The target is a DUF4111 domain-containing protein; the chain used here may be one domain of it.

Target sequence: MVLFGQKVEWGVLGISRLYYTMYEMDIVSKYEAGKYVLEGVPPDFEKILKEALRIRKGESKSYYSSPFKRRKDTLSFMWYMIPQFND

Starting binder, an 80-residue minibinder: MKKKRKKLSSEDYEELIKDVVYLIKAARKLDDGDPDDPSSEELLDKVFKIIDKFDRLVDDPEDGEELIEKFLKKLREVRD

Predicted starting complex, target first:
Amino acid sequence: MVLFGQKVEWGVLGISRLYYTMYEMDIVSKYEAGKYVLEGVPPDFEKILKEALRIRKGESKSYYSSPFKRRKDTLSFMWYMIPQFND
Amino acid sequence: MKKKRKKLSSEDYEELIKDVVYLIKAARKLDDGDPDDPSSEELLDKVFKIIDKFDRLVDDPEDGEELIEKFLKKLREVRD
């Protein structure tokens, strides 16, 4: 399945906000949740998080030249985040 | 000017709780090192459903504070 830019932002920041709430027991904006998670992830995931934050801000210059690589990175990030809910 | 927001039904709220419980239990099973488990595909689908419902819960400014507090209380109980 090909993830469009809006679904990239929705998935990446959506799981990030869920994670924030489960860890901090508090609610913040998707943008703030994305920044929170960005500070704590392995470097491998910085690009996809920055891309999702870019889309959220409405900026036009993508960090990606390939939508297939962006889709792969989105799914990889989501699979990275799921085990983090084990606390 | 009206805000275009989806309201979370009582049924959607209960399903959100059940799906979060499922996610927490599944996260523990992923520590067993079986990434090709068929339940993994269902797990990702659950995550997407949780995101949709959680967005609707959080983005409802008119009913949000009371329902959010209820959700946080339940979430604490589930994690304990």

Every structure, contact and verdict below is a structure prediction model's opinion of the interface; none of it has been measured in a laboratory.

The first mutant carries four substitutions in the starting binder, which serves as the first template: Ile24 to Val, Asp31 to Thr, Pro35 to Met and Val58 to Thr. In helix 1, Ile24 rests against target Met22 and Asp31 hydrogen-bonds target Asn86. Pro35, in the loop, has no steady contact. Val58, in helix 2, lies against target Arg17 and Ile27. The mutant is a better predicted binder and becomes the template. Thr58 keeps both neighbors and adds a hydrogen bond to Arg17, while Thr31 keeps its bond to Asn86. Val24 has only a light hold, and Met35 still touches nothing steadily. The new polar contact at position 58 may help, but the four changes are not separated.

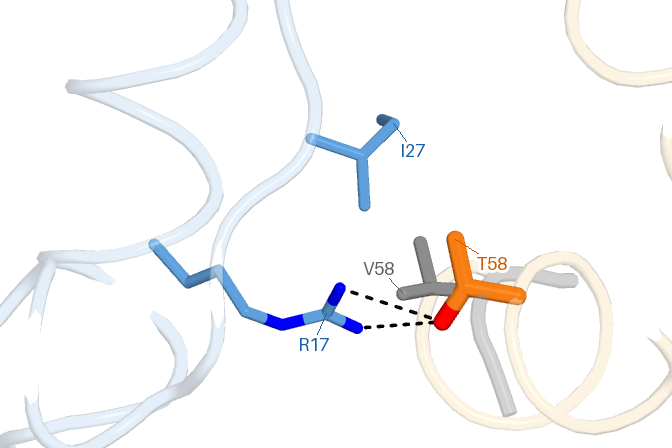
Val58 to Thr beside target Arg17 and Ile27, with the old side chain in gray, the new one in orange and the target's residues in blue. In every panel, a dashed line is a polar contact in that particular model; a bond that most other predictions lack is treated as absent in the text.

The next mutant combines Leu44 to Asn, Asp52 to Ser and Phe54 to Asp in helix 2 with Arg79 to Phe in helix 3. Leu44 covers target Trp79, and Asp52 lightly meets Trp10. Phe54 fills a site lined by target Arg17, Leu18, Thr21 and Ile27. Arg79 hydrogen-bonds the backbone of Met22 and Tyr23 and lies against Met25. The calculation strongly disfavors this mutant, and the template stays. The model finds no placement it trusts, so there are no new contacts to read. Putting polar or charged groups where Leu44 and Phe54 meet nonpolar surface is a likely contributor.

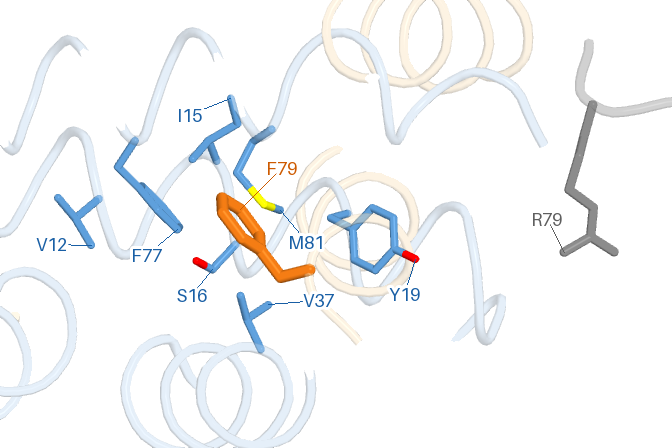
Arg79 to Phe, with the variant laid onto the earlier design's pose and target Val12, Ile15, Ser16, Tyr19, Val37, Phe77 and Met81 drawn.

Another mutant takes Ala27 to Gly, Thr31 to Pro, Ser40 to Gly and Val78 to Ala. Ala27 sits against target Pro83, Phe85 and Asn86, Thr31 hydrogen-bonds Asn86, and Ser40 rests on Trp79. Val78, in helix 3, has no steady contact. Predicted affinity decreases sharply, and the template is kept. Gly27 and Gly40 touch the target only lightly, and Pro31 not steadily at all. Arg28 gains a hydrogen bond to Asn86 and Leu30 leans on Trp79 and Ile82, without rescuing the score. Lost side-chain contact along helix 1 probably matters, since glycine has no side chain and proline's cannot hydrogen-bond.

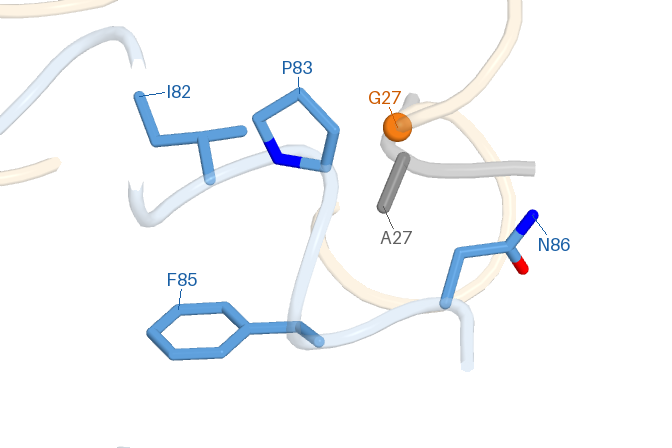
Ala27 to Gly near target Ile82, Pro83, Phe85 and Asn86.

Here the substitutions are Leu23 to Phe, Arg28 to Ser and Leu75 to Val. Leu23 lies on target Ile82 and Phe85, Arg28 on Asn86, and Leu75, in helix 3, on Met22 and Met25. The mutant comes out far behind in the prediction and is not carried forward. Phe23 holds both of its neighbors, but Ser28 makes only light contact with Asn86, Val75 loses Met25, and unchanged Ala27 lets go of Pro83, Phe85 and Asn86. The shorter side chains at 28 and 75 plausibly give up useful contact; the effect of Phe23 cannot be separated.

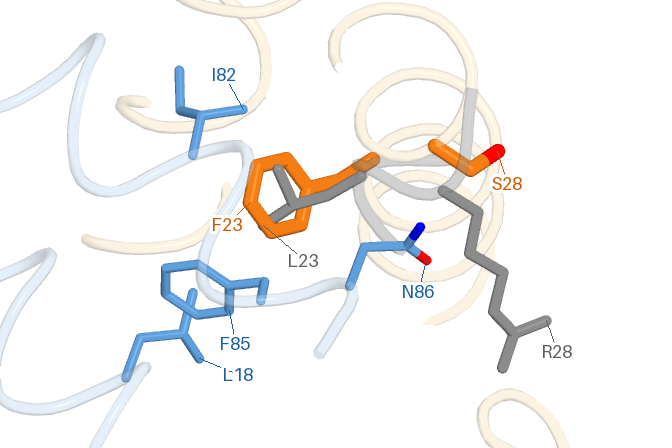
Leu23 to Phe and Arg28 to Ser, with target Leu18, Ile82, Phe85 and Asn86.

Four substitutions follow: Leu23 to Pro, Phe48 to Arg, Asp55 to Asn and Arg76 to Glu. Leu23 meets target Ile82 and Phe85. Phe48, in helix 2, lies among Met1, Trp10 and Met78. Asp55 hydrogen-bonds Trp10 and forms salt bridges with Arg17 and Lys30, while Arg76 runs along Met25. This is a much poorer predicted binder, so the template stands. No confident placement remains to show new contacts. Asn55 has no charge with which to keep the salt bridges, and that is one probable cost among several.

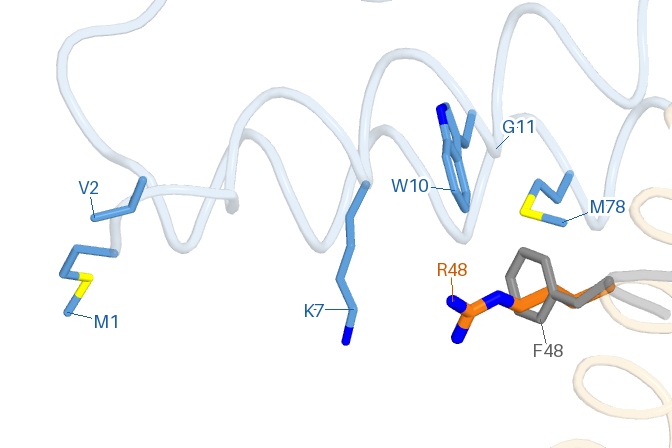
Phe48 to Arg, with target Met1, Val2, Lys7, Trp10, Gly11 and Met78.

The following mutant has Leu44 to Gln, Ile51 to Trp, Leu75 to Phe and Arg79 to Gln. Leu44 covers target Trp79; Ile51, in the middle of helix 2, sits on Trp10, Gly14 and Ile15. Leu75 meets Met22 and Met25, and Arg79 bonds to the backbone of Met22 and Tyr23. The calculation disfavors the combination heavily, leaving the template unchanged. The binder is now placed differently, and none of the four new residues has a steady target contact. Trp51 may simply be too large for the space Ile51 occupies, though the other three changes could also shift the pose.

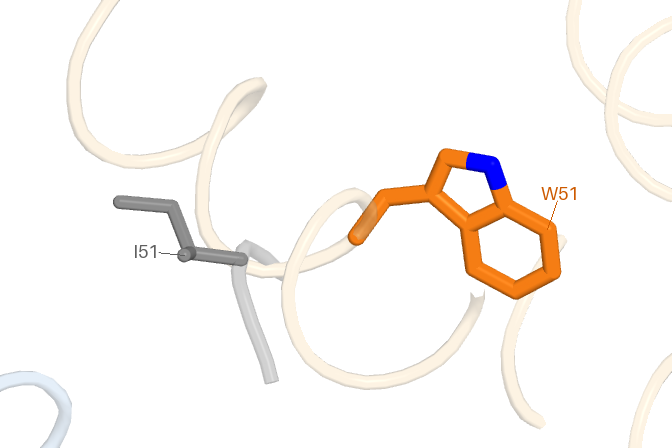
Ile51 to Trp, with the old binder laid onto the new pose; no target residue is close enough to be drawn.

In the next mutant, Asp12 becomes Ala, Ala27 becomes Gly and Leu30 becomes Ser, all in helix 1. Asp12 has no steady contact, Ala27 lies on target Pro83, Phe85 and Asn86, and Leu30 lightly touches Ile82 and Pro83. Predicted affinity falls by a large margin; the template remains. Gly27 only grazes Ile82 and Pro83, and Ser30 only grazes Trp79. Contacts from Thr31, Val47 and Ile50 to Asn86, Ile15 and Leu18 also disappear. The two smaller side chains likely leave helix 1 with less nonpolar contact.

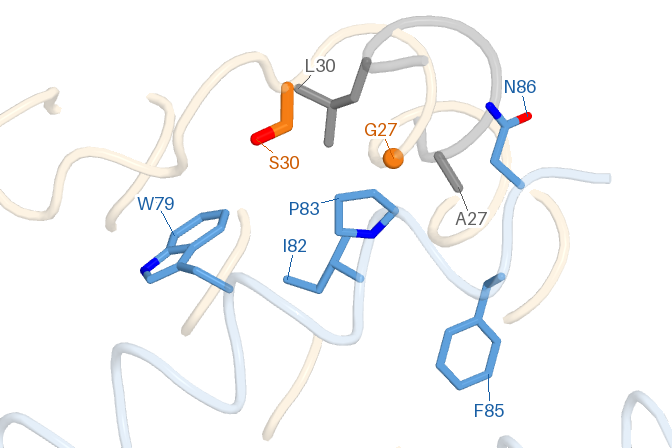
Ala27 to Gly and Leu30 to Ser, with target Trp79, Ile82, Pro83, Phe85 and Asn86.

Now Leu43 is replaced by Ile, Gly64 by Gln and Ile68 by Leu. Leu43, in helix 2, sits on target Trp79 and Ile82. Gly64, at the start of helix 3, has no steady contact, and Ile68 rests on Ile27. The calculation favors this mutant, which becomes the new template. Ile43 and Leu68 hold exactly the neighbors of the residues they replace, and Gln64 still reaches nothing steadily. Thr58 loses its packing on Arg17 and Leu72 its packing on Met25, so the contacts do not explain the gain.

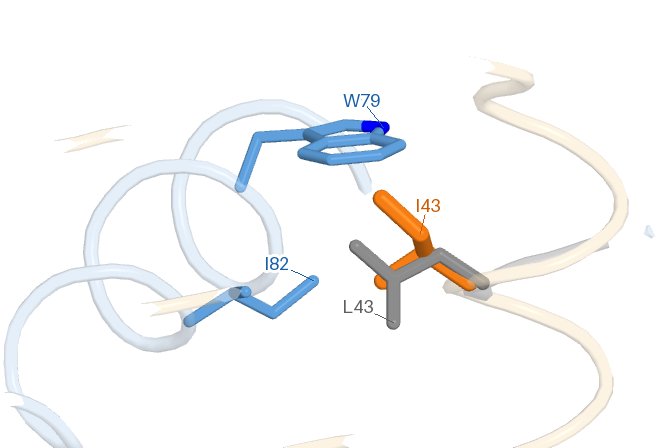
Leu43 to Ile against target Trp79 and Ile82.

Built on that template, a mutant brings in Leu30 to Arg, Thr31 to Arg, Leu44 to Gln and Ile51 to Thr. Leu30 lightly touches target Trp79 and Ile82, Thr31 hydrogen-bonds Asn86, Leu44 covers Met78 and Trp79, and Ile51 sits on Trp10, Gly14 and Ile15. It comes out far behind, and the template holds. Arg30 lies on Trp79, Arg31 brushes Pro83, Gln44 moves to target Leu75, and Thr51 loses Ile15. Ala27, Pro38 and Ser40 pick up contacts, but Leu23 and Ala27 lose Phe85. More polar side chains at 44 and 51 suit these nonpolar neighbors less well, a reasonable partial explanation.

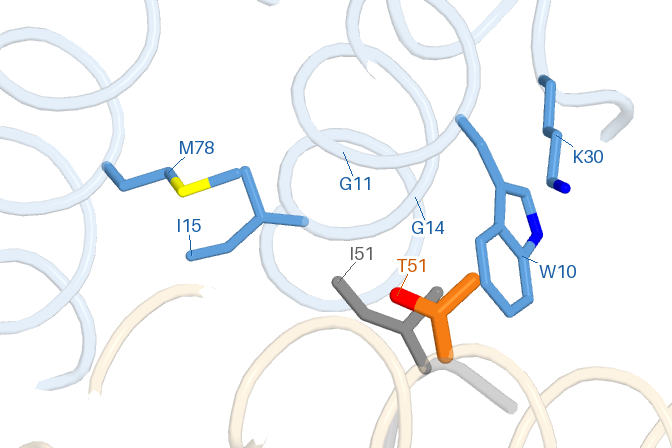
Ile51 to Thr, with target Trp10, Gly11, Gly14, Ile15, Lys30 and Met78.

The next set is Val24 to Trp, Leu44 to Val, Phe48 to Gln and Arg79 to Ile. Val24 barely reaches target Met22 and Phe85, Leu44 covers Met78 and Trp79, and Phe48 lies on Trp10 and Met78. Arg79 packs on Met22, Tyr23 and Met25 and hydrogen-bonds the backbone of Tyr23. The mutant is a far poorer predicted binder and is set aside. Trp24 gains ground on Met22, Phe85 and Asn86, including a bond from its backbone to Asn86. Elsewhere Val44 touches lightly, Gln48 loses Met78, and Ile79 keeps only Met22. Ile79 cannot replace arginine's hydrogen bond, a likely part of the loss.

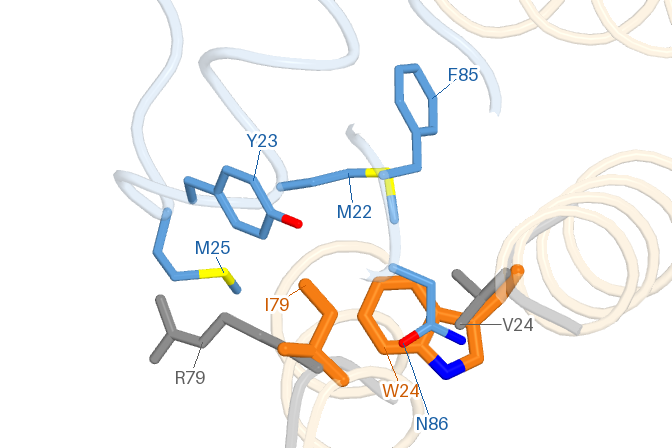
Arg79 to Ile and Val24 to Trp, with target Met22, Tyr23, Met25, Phe85 and Asn86.

Ala27 to Gly, Phe48 to Trp and Ile51 to Leu make up the next mutant. Ala27 meets target Pro83, Phe85 and Asn86; Phe48 meets Trp10 and Met78; Ile51 meets Trp10, Gly14 and Ile15. Predicted affinity decreases, plainly but less drastically than in the other unsuccessful mutants so far, and the template stays. Trp48 keeps its neighbors and adds Val2 and Gly11, and Leu51 keeps all of its own. Gly27 holds on only lightly, and Thr31's bond to Asn86 is gone. The weaker helix 1 contact may outweigh the wider aromatic one.

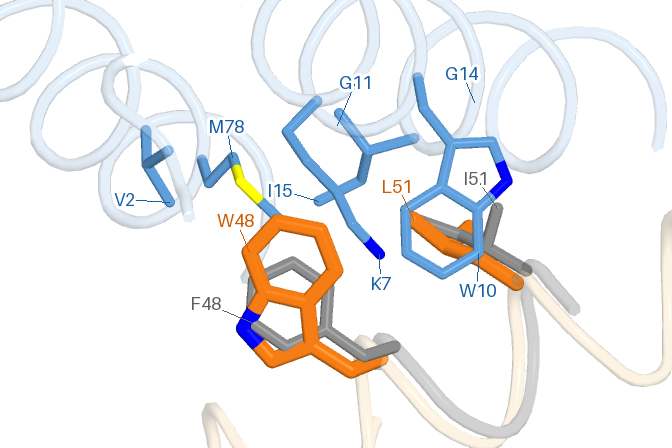
Ile51 to Leu and Phe48 to Trp, with target Val2, Lys7, Trp10, Gly11, Gly14, Ile15 and Met78.

A quieter-looking group comes next: Ile51 to Leu, Asp52 to Gly, Leu57 to Val and Arg76 to Lys. Ile51 sits on target Trp10, Gly14 and Ile15, Asp52 grazes Trp10, Leu57 has no steady contact, and Arg76 lies on Met25. The calculation nevertheless disfavors the mutant by a wide margin, and the template is unchanged. Leu51 even adds Leu18, and Gly52, Val57 and Lys76 match the contacts of their predecessors. Nothing at the interface accounts for the drop; glycine's known tendency to loosen helices is one possibility.

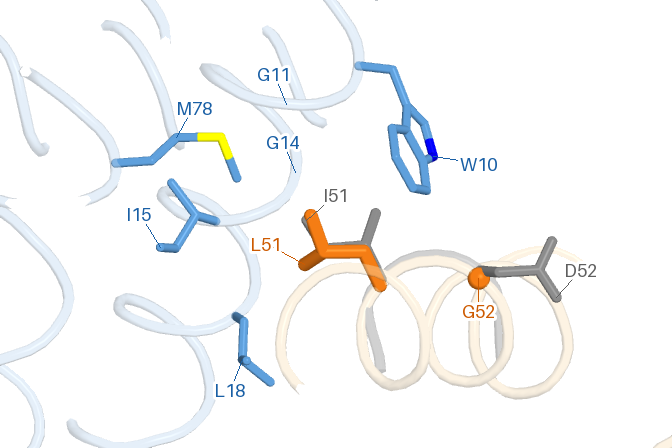
Ile51 to Leu and Asp52 to Gly, with target Trp10, Gly11, Gly14, Ile15, Leu18 and Met78.

This mutant contains Val20 to Ile, Leu23 to Arg, Leu44 to His and Arg76 to Lys. Val20 lightly touches target Met22, Leu23 lies on Ile82 and Phe85, Leu44 on Met78 and Trp79, and Arg76 on Met25. It falls far behind the template, which is retained. The model offers no reliable pose, hence no new contacts. Placing a charge at 23 and a polar ring at 44, both against nonpolar surface, is the likeliest trouble.

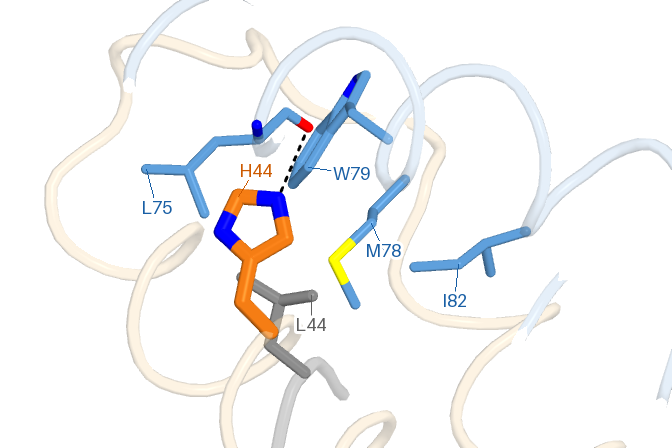
Leu44 to His, with target Leu75, Met78, Trp79 and Ile82.

Helix 3 alone changes next, through Glu69 to Lys, Leu72 to Glu and Arg79 to Gln. Glu69 has no steady contact, Leu72 lightly touches target Thr21, Met25 and Ile27, and Arg79 packs on Met22, Tyr23 and Met25 while bonding to the backbone of Tyr23. Predicted affinity drops steeply, and the template survives. Lys69 remains without contact, Glu72 lies on Met25, and Gln79 reaches nothing steadily. Leu75 also loses Met25. A shorter, uncharged side chain at 79 probably cannot do arginine's work, while Glu72 brings charge to a nonpolar neighbor.

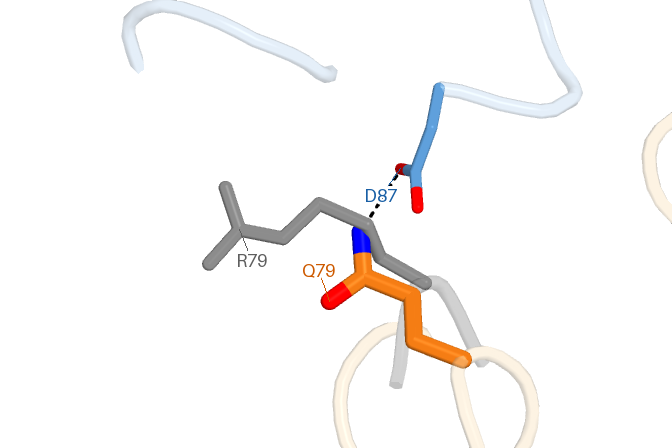
Arg79 to Gln, with the old binder laid onto the new pose and target Asp87 drawn.

The next mutant joins Ala27 to Gly and Phe48 to Trp with Asp52 to Gly. Ala27 rests on target Pro83, Phe85 and Asn86, Phe48 on Trp10 and Met78, and Asp52 lightly on Trp10. It is a poorer predicted binder, by a plain rather than a large margin, and the template continues. Trp48 again adds Val2 and Gly11, Gly52 still grazes Trp10, and Gly27 touches only lightly. Val24's backbone gains a bond to Asn86, but Thr31 loses its own and Ile43 loses Ile82. Reduced contact around position 27 is again a plausible cost.

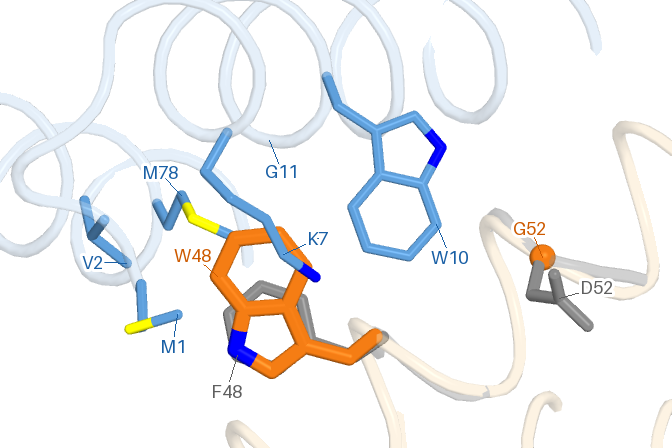
Phe48 to Trp and Asp52 to Gly, with target Met1, Val2, Lys7, Trp10, Gly11 and Met78.

The last mutant has Leu30 to Ser, Thr31 to Pro and Ser40 to Gly. Leu30 lightly touches target Trp79 and Ile82, Thr31 hydrogen-bonds Asn86, and Ser40 rests on Trp79. The calculation strongly disfavors it, and the template is final. Ser30 and Pro31 merely brush Pro83, Gly40 has a lighter touch on Trp79, and Met35 gains Ser76. Pro31's side chain cannot make threonine's hydrogen bond, which may explain part of the fall.

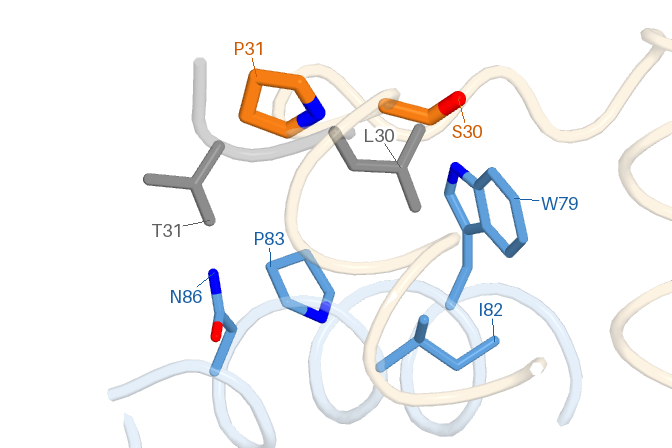
Leu30 to Ser and Thr31 to Pro, with target Trp79, Ile82, Pro83 and Asn86.

The best design overall is therefore the mutant that added Ile43, Gln64 and Leu68 to Val24, Thr31, Met35 and Thr58. It is a better predicted binder than the start.

Final binder: MKKKRKKLSSEDYEELIKDVVYLVKAARKLTDGDMDDPSSEEILDKVFKIIDKFDRLTDDPEDQEELLEKFLKKLREVRD

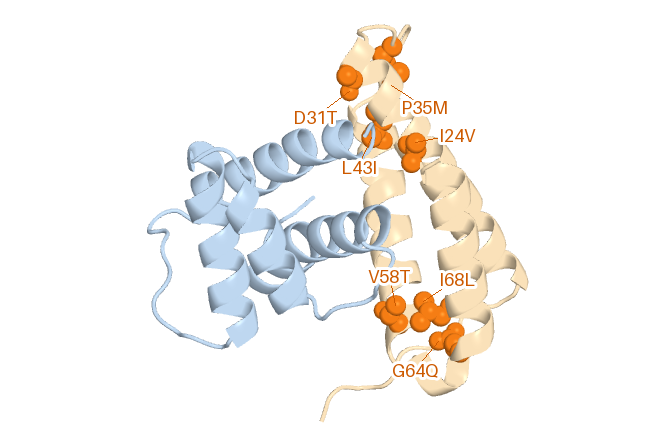
The whole final complex, with the target in pale blue, the binder in pale orange and the side chains that differ from the start as orange spheres.

For this target, the predictions favor a nonpolar stripe along helix 2. Leu44 covers target Met78 and Trp79, Phe48 covers Trp10 and Met78, and Ile51 sits on Trp10, Gly14 and Ile15; every replacement tried at these positions belongs to a losing mutant. Polar ones look unsuitable, but even Trp48 and Leu51, which keep their contacts, never appear in a winner. Ile43 and Phe54 extend the stripe. Beside it, Asp55 supplies the negative charge that target Arg17 and Lys30 call for, and Thr58 adds a hydrogen bond to Arg17.

On helix 1, the predictions favor a nonpolar Leu23, a small Ala27 rather than glycine, and Thr31 for target Asn86; proline or arginine at 31 appears only in losing mutants. On helix 3, they favor Leu75 against target Met22 and Met25, and a long, hydrogen-bonding Arg79 where Phe, Ile and Gln all accompany losses. What to avoid, on this evidence, is charge or polarity within the nonpolar stripe, and glycine or proline along the contacting helices. Because substitutions always come in groups, these remain tendencies, not proven effects of single residues.